Designing a nanobody against a Photorhabdus PAAR motif protein

The target is a PAAR motif protein from Photorhabdus, or possibly one domain of it. The site spans strands and loops on which aliphatic side chains lie among charged ones and accessible backbone groups.

Target sequence: MSKAVILLGDTTDHGGKVITAIDDYTHKGIPIAGKGDLVECPQCKGVFPIIQGADSLKYKGKSIALEGMQTACGAKLIASQHKFTLAS

Starting nanobody (VHH), 120 residues: QVQLVESGGGMVQPGGSLRLSCAASGFTFSKSHMSWVRRAPGKGPEWVSSISGKSGYPLYADSVKGRFTISRDNAKNTLYLQMNSLKPEDTALYYCAKLYKSEYGASEDWGQGTQVTVSS

The two are predicted to dock like this:
């Protein structure tokens, strides 16, 4: 029962994209997203923060975002990779 | 004070190219996520492209992918948007934006915009 870590550019079930991330914390060169990072959402026509994060991994106080976590507009994050996962 | 000054807009025929620039000051540019946002006549803002600070990782809206290239020069505190294969639908006021991250909401600082007009 593990969930993949969300990266910059990952999508949502609303067709959105994660457009900010933790700039100095990367997986294979792509910044990792956390709670508070921003998602552009074409369905909801705006930019919305990720409102959930993992309790088990923080980077400089920012909880890491995992697949299935939600944004403020209710979209659910979809991971582009499944090699870096955290137990949920 | 955050200051963002866009330039490089103009009138061009369909299929043409333009390169937009954004001069930034008043913050640590190299650590900031930056974006281009456009506003067509009578429309709300539309996200076009973003680029991360340290990693320089670019992202594009589907409508411009393959035609537009975002880049940054951290030594010159300047953001760029190379626009190729321009279409009438790309006509808009283009803004440079500094993205702020918050658990409670999104915010942005914007420049004055530079007009891009694509018409025959």
């Amino acid at each position: 029962m593990s969930k993949a870590v969300i990266l910059l550019g990952d999508t949502t079930d609303h067709g959105g994209k994660v457009i900010t991330a933790i700039d100095d914390y990367t997986h294979k060169g792509i910044p990792i997203a956390g709670k508070g990072d921003l998602v552009e959402c074409p369905q909801c026509k705006g930019v919305f923060p990720i409102i959930q994060g993992a309790d088990s991994l923080k980077y400089k106080g920012k909880s890491i975002a995992l697949e299935g976590m939600q944004t403020a507009c209710g979209a659910k994050l979809i991971a582009s990779q499944h090699k870096f996962t955290l137990a949920s | 004070q955050v200051q963002l000054v866009e330039s490089g807009g103009g009138m061009v025929q369909p299929g043409g190219s333009l390169r937009l620039s954004c001069a930034a000051s008043g913050f640590t540019f190299s650590k900031s996520h930056m974006s281009w946002v456009r506003r067509a006549p009578g429309k709300g803002p539309e996200w076009v492209s973003s680029i991360s600070g340290k990693s320089g990782y670019p992202l594009y809206a589907d409508s411009v992918k393959g035609r537009f290239t975002i880049s940054r020069d951290n030594a010159k505190n300047t953001l760029y948007l190379q626009m190729n294969s321009l279409k009438p639908e790309d006509t808009a006021l283009y803004y440079c934006a500094k993205l702020y991250k918050s658990e409670y909401g999104a915010s942005e600082d914007w420049g004055q915009g530079t007009q891009v007009t694509v018409s025959s």

Residues are numbered sequentially along each chain, not by an antibody scheme. All structures and binding effects here are computed, and none has been tested by experiment. Each variant is made by changing the nanobody that is the running best, initially the starting design, and is compared with it.

1. What does Tyr57Asp in CDR2 do? Predicted affinity is far lower. Tyr57 rests against target Leu8 and Ile30, whereas the aspartate variant cannot be placed reliably on the target. A short, charged side chain is probably a poor substitute for a ring that covers nonpolar surface. The starting design stays.

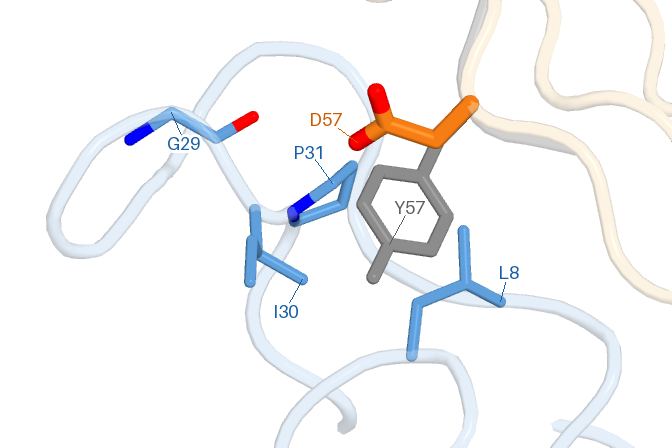
Tyr57Asp laid onto the earlier design's pose, with the old side chain in gray, the new one in orange and target Leu8, Gly29, Ile30 and Pro31 in blue. In every panel, a dashed line is a polar contact in that particular model; the text follows the consensus of the predictions, so the two can differ.

2. How does Glu103Asp in CDR3 fare? Computed binding is about the same, and the change is not kept. Glu103 lies against target Lys35, while the shorter aspartate only grazes target Gly36, Pro49 and Ile51. That packing seems to matter little at this stage, at least when the negative charge is preserved.

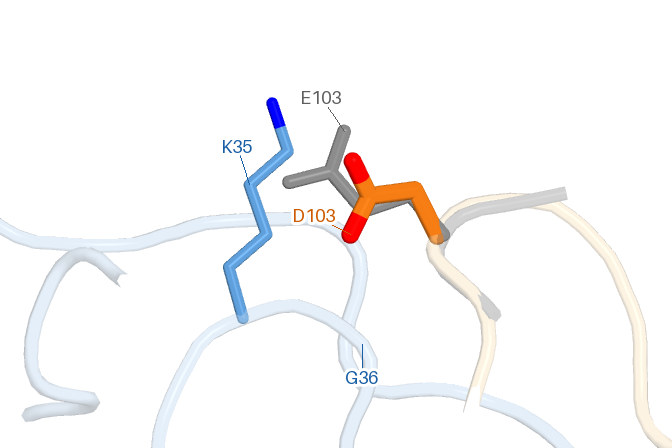
Glu103Asp with target Lys35 and Gly36.

3. What follows from Tyr57Ala? The variant is expected to be a much weaker binder. Alanine removes the ring that meets target Leu8 and Ile30, and no dependable binding pose emerges. Since a neutral replacement suffers as the charged one does, loss of the large nonpolar surface is the likely common cause.

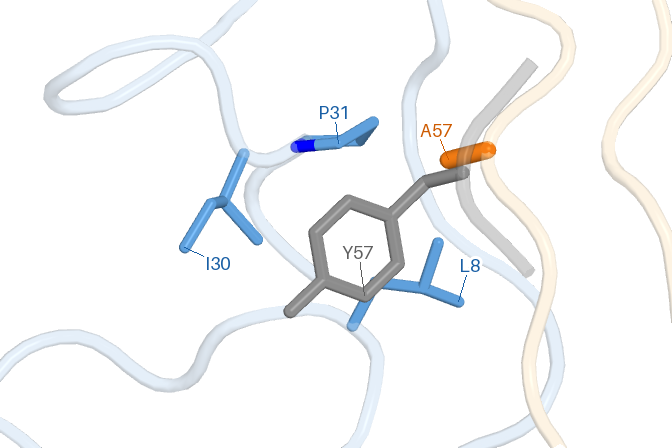
Tyr57Ala with target Leu8, Ile30 and Pro31.

4. What if His33Asn in CDR1 is combined with Glu103Trp in CDR3? Computed binding goes down sharply. His33 sits against target Thr20 and hydrogen-bonds to the backbone of target Ala21, and Glu103 meets target Lys35. The variant's placement is uncertain. Asparagine may not reproduce the histidine's geometry, or tryptophan may be too bulky, but the effects cannot be separated.

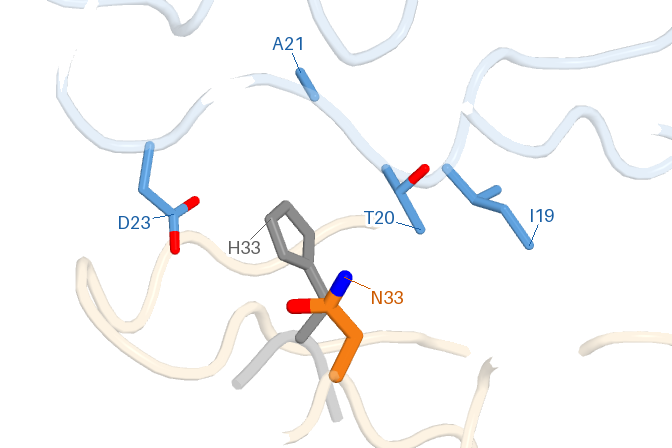
His33Asn with target Ile19, Thr20, Ala21 and Asp23.

5. What is the effect of Tyr100Asn in CDR3? Predicted affinity is far higher, and this variant becomes the running best. Tyrosine and asparagine each only brush target Leu38, so direct contacts do not explain the gain. The neighboring binder residue Leu99, however, now packs against that leucine. Removing the ring may let the loop settle more favorably.

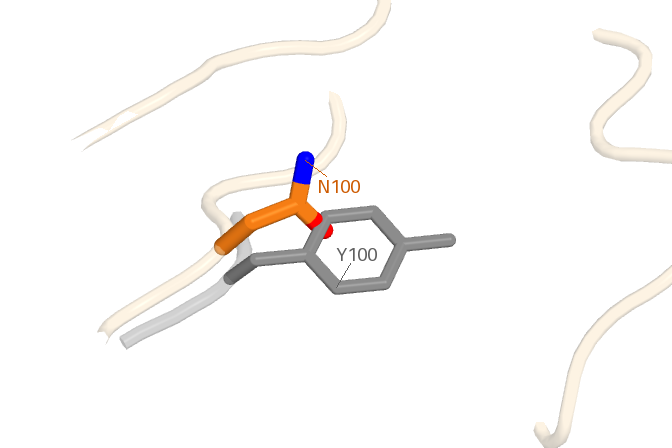
Tyr100Asn, with no target residue near enough to be drawn.

6. How does Leu99Ile in CDR3 compare? The change is computed to be strongly unfavorable. Leu99 fits against target Ile19, Thr20 and Leu38, but with isoleucine the model finds no convincing complex. The two side chains are equal in size and similarly hydrophobic, which suggests that shape matters: isoleucine branches closer to the backbone. Leu99 is retained.

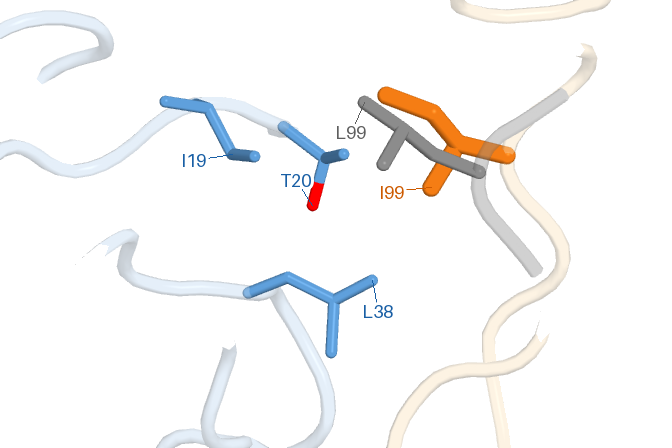
Leu99Ile with target Ile19, Thr20 and Leu38.

7. What do Ser52Thr and Tyr57Trp do together in CDR2? Computed binding goes up, and both changes are carried forward. Ser52 only skims target Leu8 and Asp23, whereas threonine, with its extra methyl group, packs against that leucine. Tyr57 by now covers target Leu8, Ile30 and Pro31, and tryptophan extends the coverage to target Gly29. The added packing plausibly outweighs the hydrogen bonds lost from binder His33 to target Ala21 and from the backbone of binder Gly53 and Lys54 to target Asp23. Neither change can be credited alone.

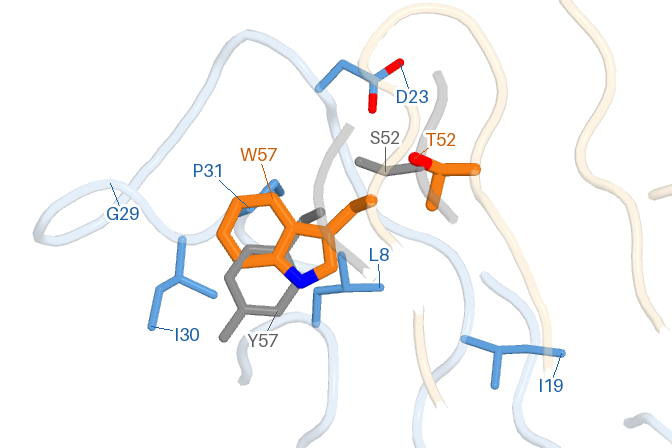
Tyr57Trp and Ser52Thr with target Leu8, Ile19, Asp23, Gly29, Ile30 and Pro31.

8. What happens with Lys101Arg in CDR3? The variant is expected to be a stronger binder and becomes the running best. Lysine forms a salt bridge with target Asp37 and touches target Leu38. Arginine instead lies against target Thr20 and hydrogen-bonds to the backbone of target Ala21, still near the like charge of target Lys62. Binder His33 and Lys54 regain their hydrogen bonds and binder Leu99 regains target Thr20, although binder Ala106 leaves target Leu38 and Val47. The longer reach and broad hydrogen-bonding tip of arginine seem to suit this loop of the target.

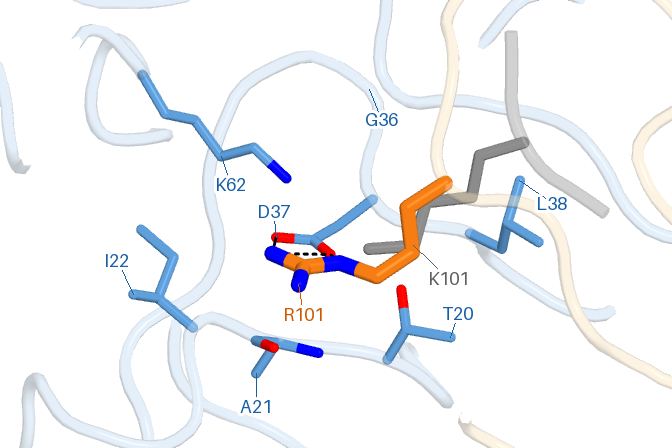
Lys101Arg with target Thr20, Ala21, Ile22, Gly36, Asp37, Leu38 and Lys62.

9. How does the CDR2 pair Ser55Tyr and Leu59Lys fare? Predicted affinity is much lower. Ser55 hardly reaches target Asp23 and Pro31, while Leu59 nestles against target Leu8, Gly9 and Ile19. The variant has no trustworthy pose. Putting a charge on that nonpolar patch is a plausible cause, though the bulk of tyrosine could also contribute.

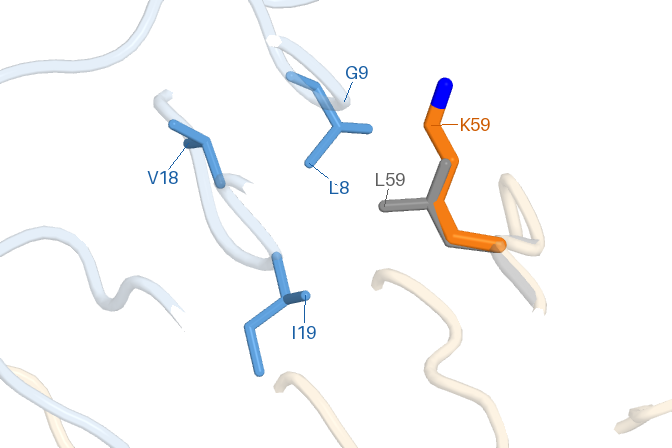
Leu59Lys laid onto the earlier design's pose, with target Leu8, Gly9, Val18 and Ile19.

10. What does Glu108Met in CDR3 bring? Computed binding goes down steeply. Either side chain packs against target Val47, so the visible differences lie elsewhere. Binder Ser102 loses its backbone hydrogen bond with target Gly36, and binder Ser107 loses its packing against target Leu38 and its bond to the backbone of target Val47. New contacts from binder Thr52 to target Asp23 and from binder Arg101 to target Asp37 and Leu38 apparently do not compensate. Glutamate may help hold CDR3 in shape.

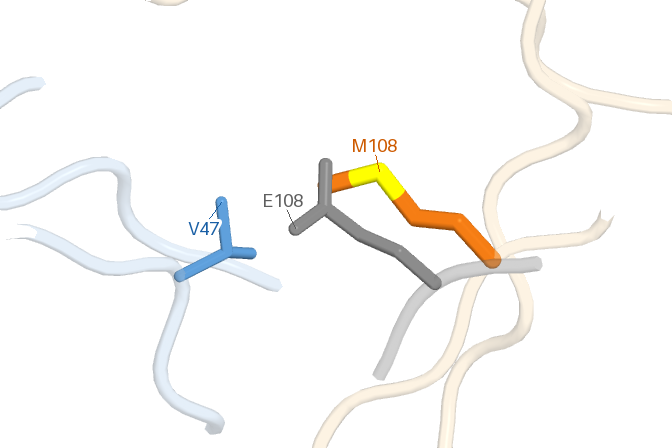
Glu108Met with target Val47.

11. What is the result of Leu99Tyr? The variant is expected to be a far weaker binder. Tyrosine keeps target Ile19 and Leu38 but exchanges target Thr20 for Val47. Binder His33 and Arg101 lose their hydrogen bonds to target Ala21, as does binder Ser102 with target Gly36, although binder Ala106 picks up target Leu38. The larger ring probably displaces its neighbors, which agrees with the close fit suggested by isoleucine.

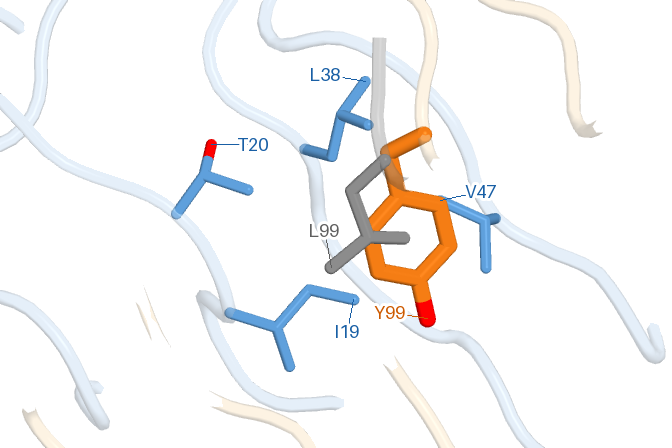
Leu99Tyr with target Ile19, Thr20, Leu38 and Val47.

12. Where does Ser102Leu in CDR3 lead? The change is computed to be highly unfavorable. Ser102 bonds backbone to backbone with target Gly36, whereas leucine keeps no stable contact. The hydrogen bonds from binder His33 and Lys54 also disappear. Leucine has the same backbone groups as serine, so its bulk presumably alters how the loop presents them.

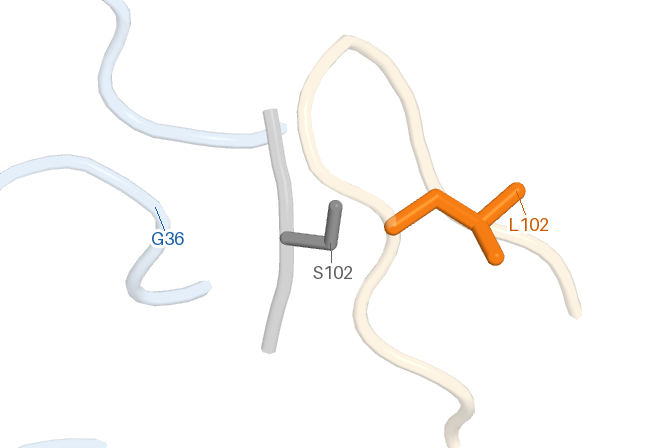
Ser102Leu with target Gly36.

13. What comes of Ser50Trp with Thr52Ile in CDR2? Predicted affinity is far lower. Ser50 is just within reach of target Ile19, and Thr52 rests on target Leu8. With both enlarged, the nanobody cannot be positioned with confidence. Crowding is a reasonable guess, but either change could be responsible.

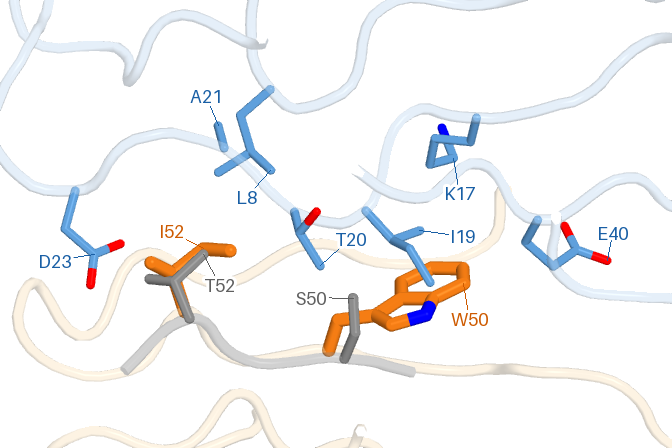
Thr52Ile and Ser50Trp with target Leu8, Lys17, Ile19, Thr20, Ala21, Asp23 and Glu40.

14. How does Glu103Arg compare with the running best? Computed binding goes down. Glu103 now forms a salt bridge with target Lys35 as well as packing against it, while arginine finds no lasting partner. Binder His33 and Lys54 lose their hydrogen bonds too. Together with the neutral outcome for aspartate earlier, this suggests that a negative charge is preferred here.

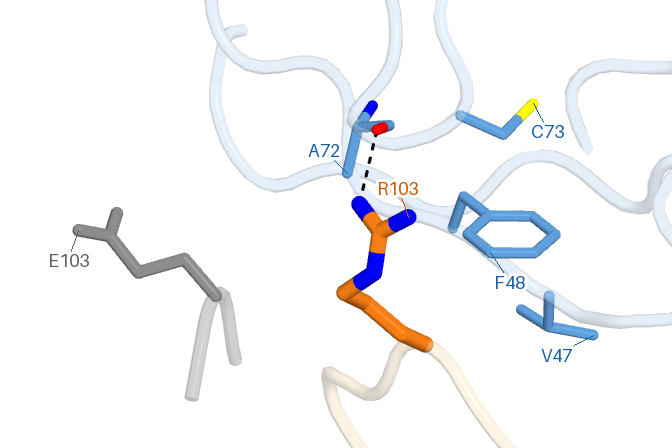
Glu103Arg, with the old binder laid onto the new pose and target Val47, Phe48, Ala72 and Cys73 drawn.

15. What does Arg101Leu do? Predicted affinity is lower. Leucine touches target Leu38 in place of Thr20, and its side chain cannot hydrogen-bond to target Ala21. Binder His33 and Ser102 also lose their bonds to the target backbone. Removing the positive charge near target Lys62 evidently does not make up for these losses.

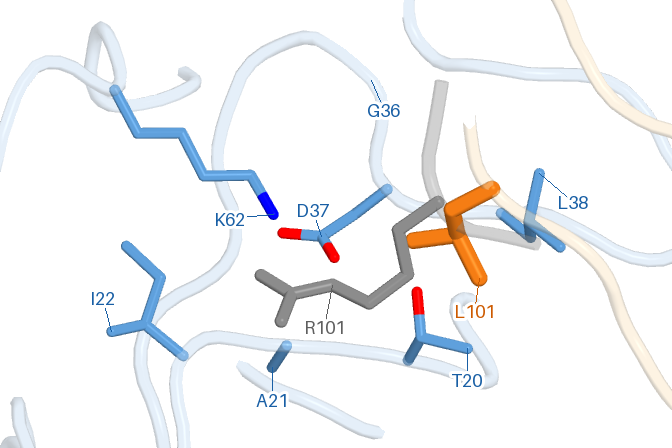
Arg101Leu with target Thr20, Ala21, Ile22, Gly36, Asp37, Leu38 and Lys62.

16. How does Arg101Ala fare? The variant is expected to be a weaker binder. Alanine likewise meets target Leu38 and gives up target Thr20 and Ala21, while binder His33 and Lys54 lose their hydrogen bonds. Lysine, leucine and alanine all trail arginine, so its hydrogen-bonding geometry probably matters more than charge or bulk alone.

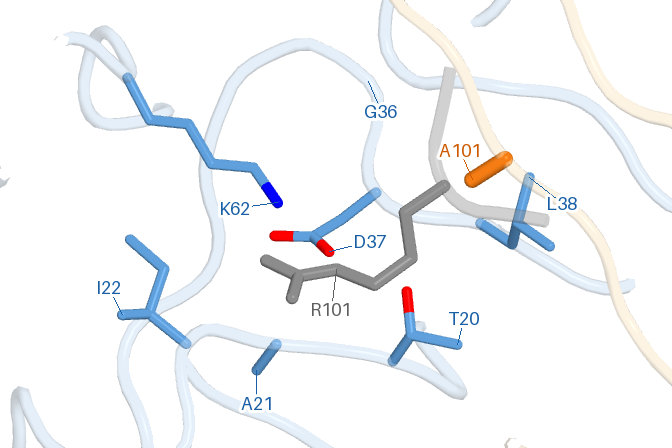
Arg101Ala with target Thr20, Ala21, Ile22, Gly36, Asp37, Leu38 and Lys62.

17. What is the effect of Leu99Asp? Computed binding goes down greatly. The leucine's packing against target Ile19, Thr20 and Leu38 gives way to an uncertain pose. Burying a carboxylate on this largely nonpolar surface would cost it its water with little in return, and aspartate also fills less of the space.

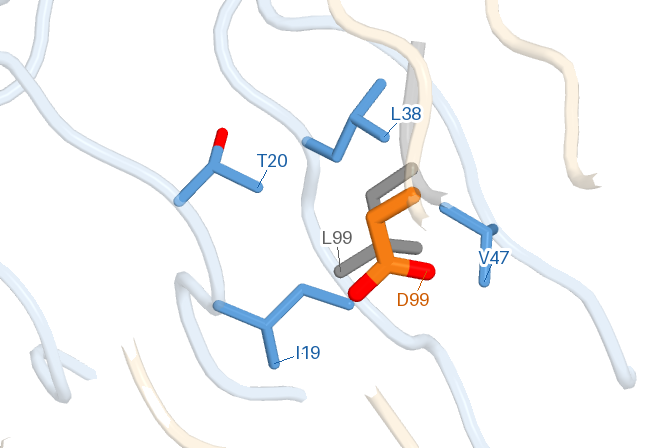
Leu99Asp with target Ile19, Thr20, Leu38 and Val47.

18. What happens with Asn100Phe? The change is computed to be strongly unfavorable. Both residues make only glancing contact with target Leu38, but the surrounding interface shifts. Binder Leu99 and Arg101 leave target Thr20 and pick up target Val47 and Gly36, respectively. Binder His33 loses its bond to target Ala21, while the backbone of binder Tyr60 gains one to target Lys17. Since tyrosine also does much worse than asparagine, an aromatic ring here probably disturbs the seating of CDR3.

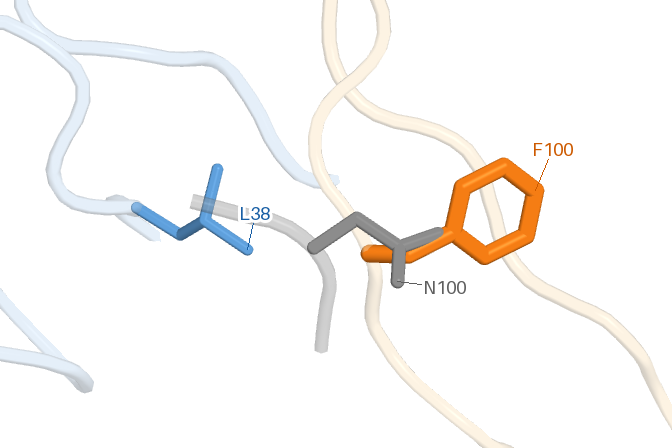
Asn100Phe with target Leu38.

19. What if Ser55Arg in CDR2 accompanies Ser107Gly in CDR3? Predicted affinity is lower, and neither change is kept. Unlike the marginal Ser55, arginine packs against target Asp23 and hydrogen-bonds with it. Glycine, however, gives up the packing of Ser107 against target Leu38 and Val47 and its bond to the valine's backbone, and binder His33 and Lys54 lose their hydrogen bonds. A looser CDR3 may outweigh the new contacts, though the changes are not tested separately.

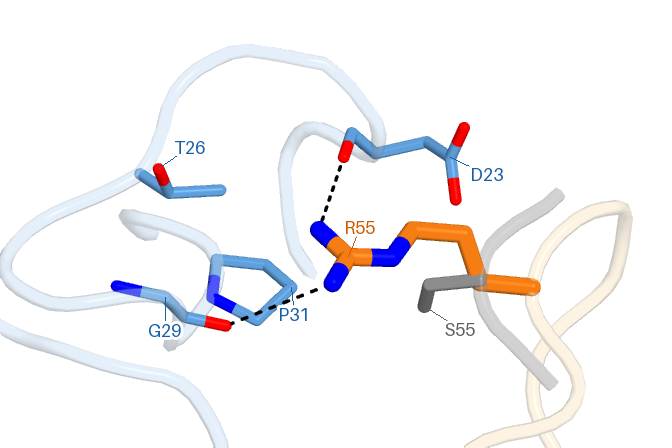
Ser55Arg with target Asp23, Thr26, Gly29 and Pro31.

The best design overall is variant 8, which carries Ser52Thr, Tyr57Trp, Tyr100Asn and Lys101Arg. It is expected to be a much stronger binder than the starting design, and its interface is modeled with confidence.

Final sequence: QVQLVESGGGMVQPGGSLRLSCAASGFTFSKSHMSWVRRAPGKGPEWVSSITGKSGWPLYADSVKGRFTISRDNAKNTLYLQMNSLKPEDTALYYCAKLNRSEYGASEDWGQGTQVTVSS

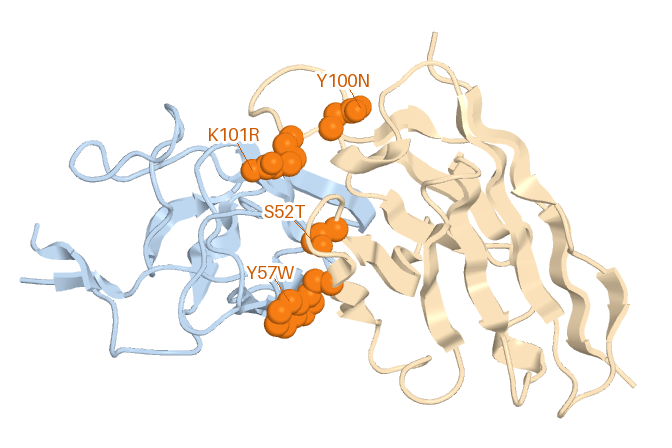
The whole final complex, with the target in pale blue, the binder in pale orange and side chains that differ from the start as orange spheres.

The predictions favor a binder that covers the target's nonpolar patches with closely fitting side chains. In CDR2, that means a large aromatic at position 57 over target Leu8, Ile30 and Pro31, with binder Thr52 and Leu59 also against target Leu8. In CDR3, it means leucine at position 99 against target Ile19, Thr20 and Leu38, followed by a small polar asparagine at position 100.

Around this packing, they favor hydrogen bonds to the target backbone: binder His33 and Arg101 to target Ala21, binder Ser102 to target Gly36, and binder Ser107 to target Val47. An acidic residue suits binder position 103 near target Lys35, and glutamate is preferred to methionine at 108. The binder's Trp47 against target Lys17, Ile19 and Glu40, its Asp62 paired with target Lys17, and its Lys54 against target Asp23 complete the modeled interface, though no variant tests them.

The predictions argue against small side chains at binder position 57, altered shape or charge at 99, aromatics at 100, nonpolar replacements at 101 and 102, and a positive charge at 103. They also counsel against gaining a new contact at the expense of the existing hydrogen bonds to the target backbone.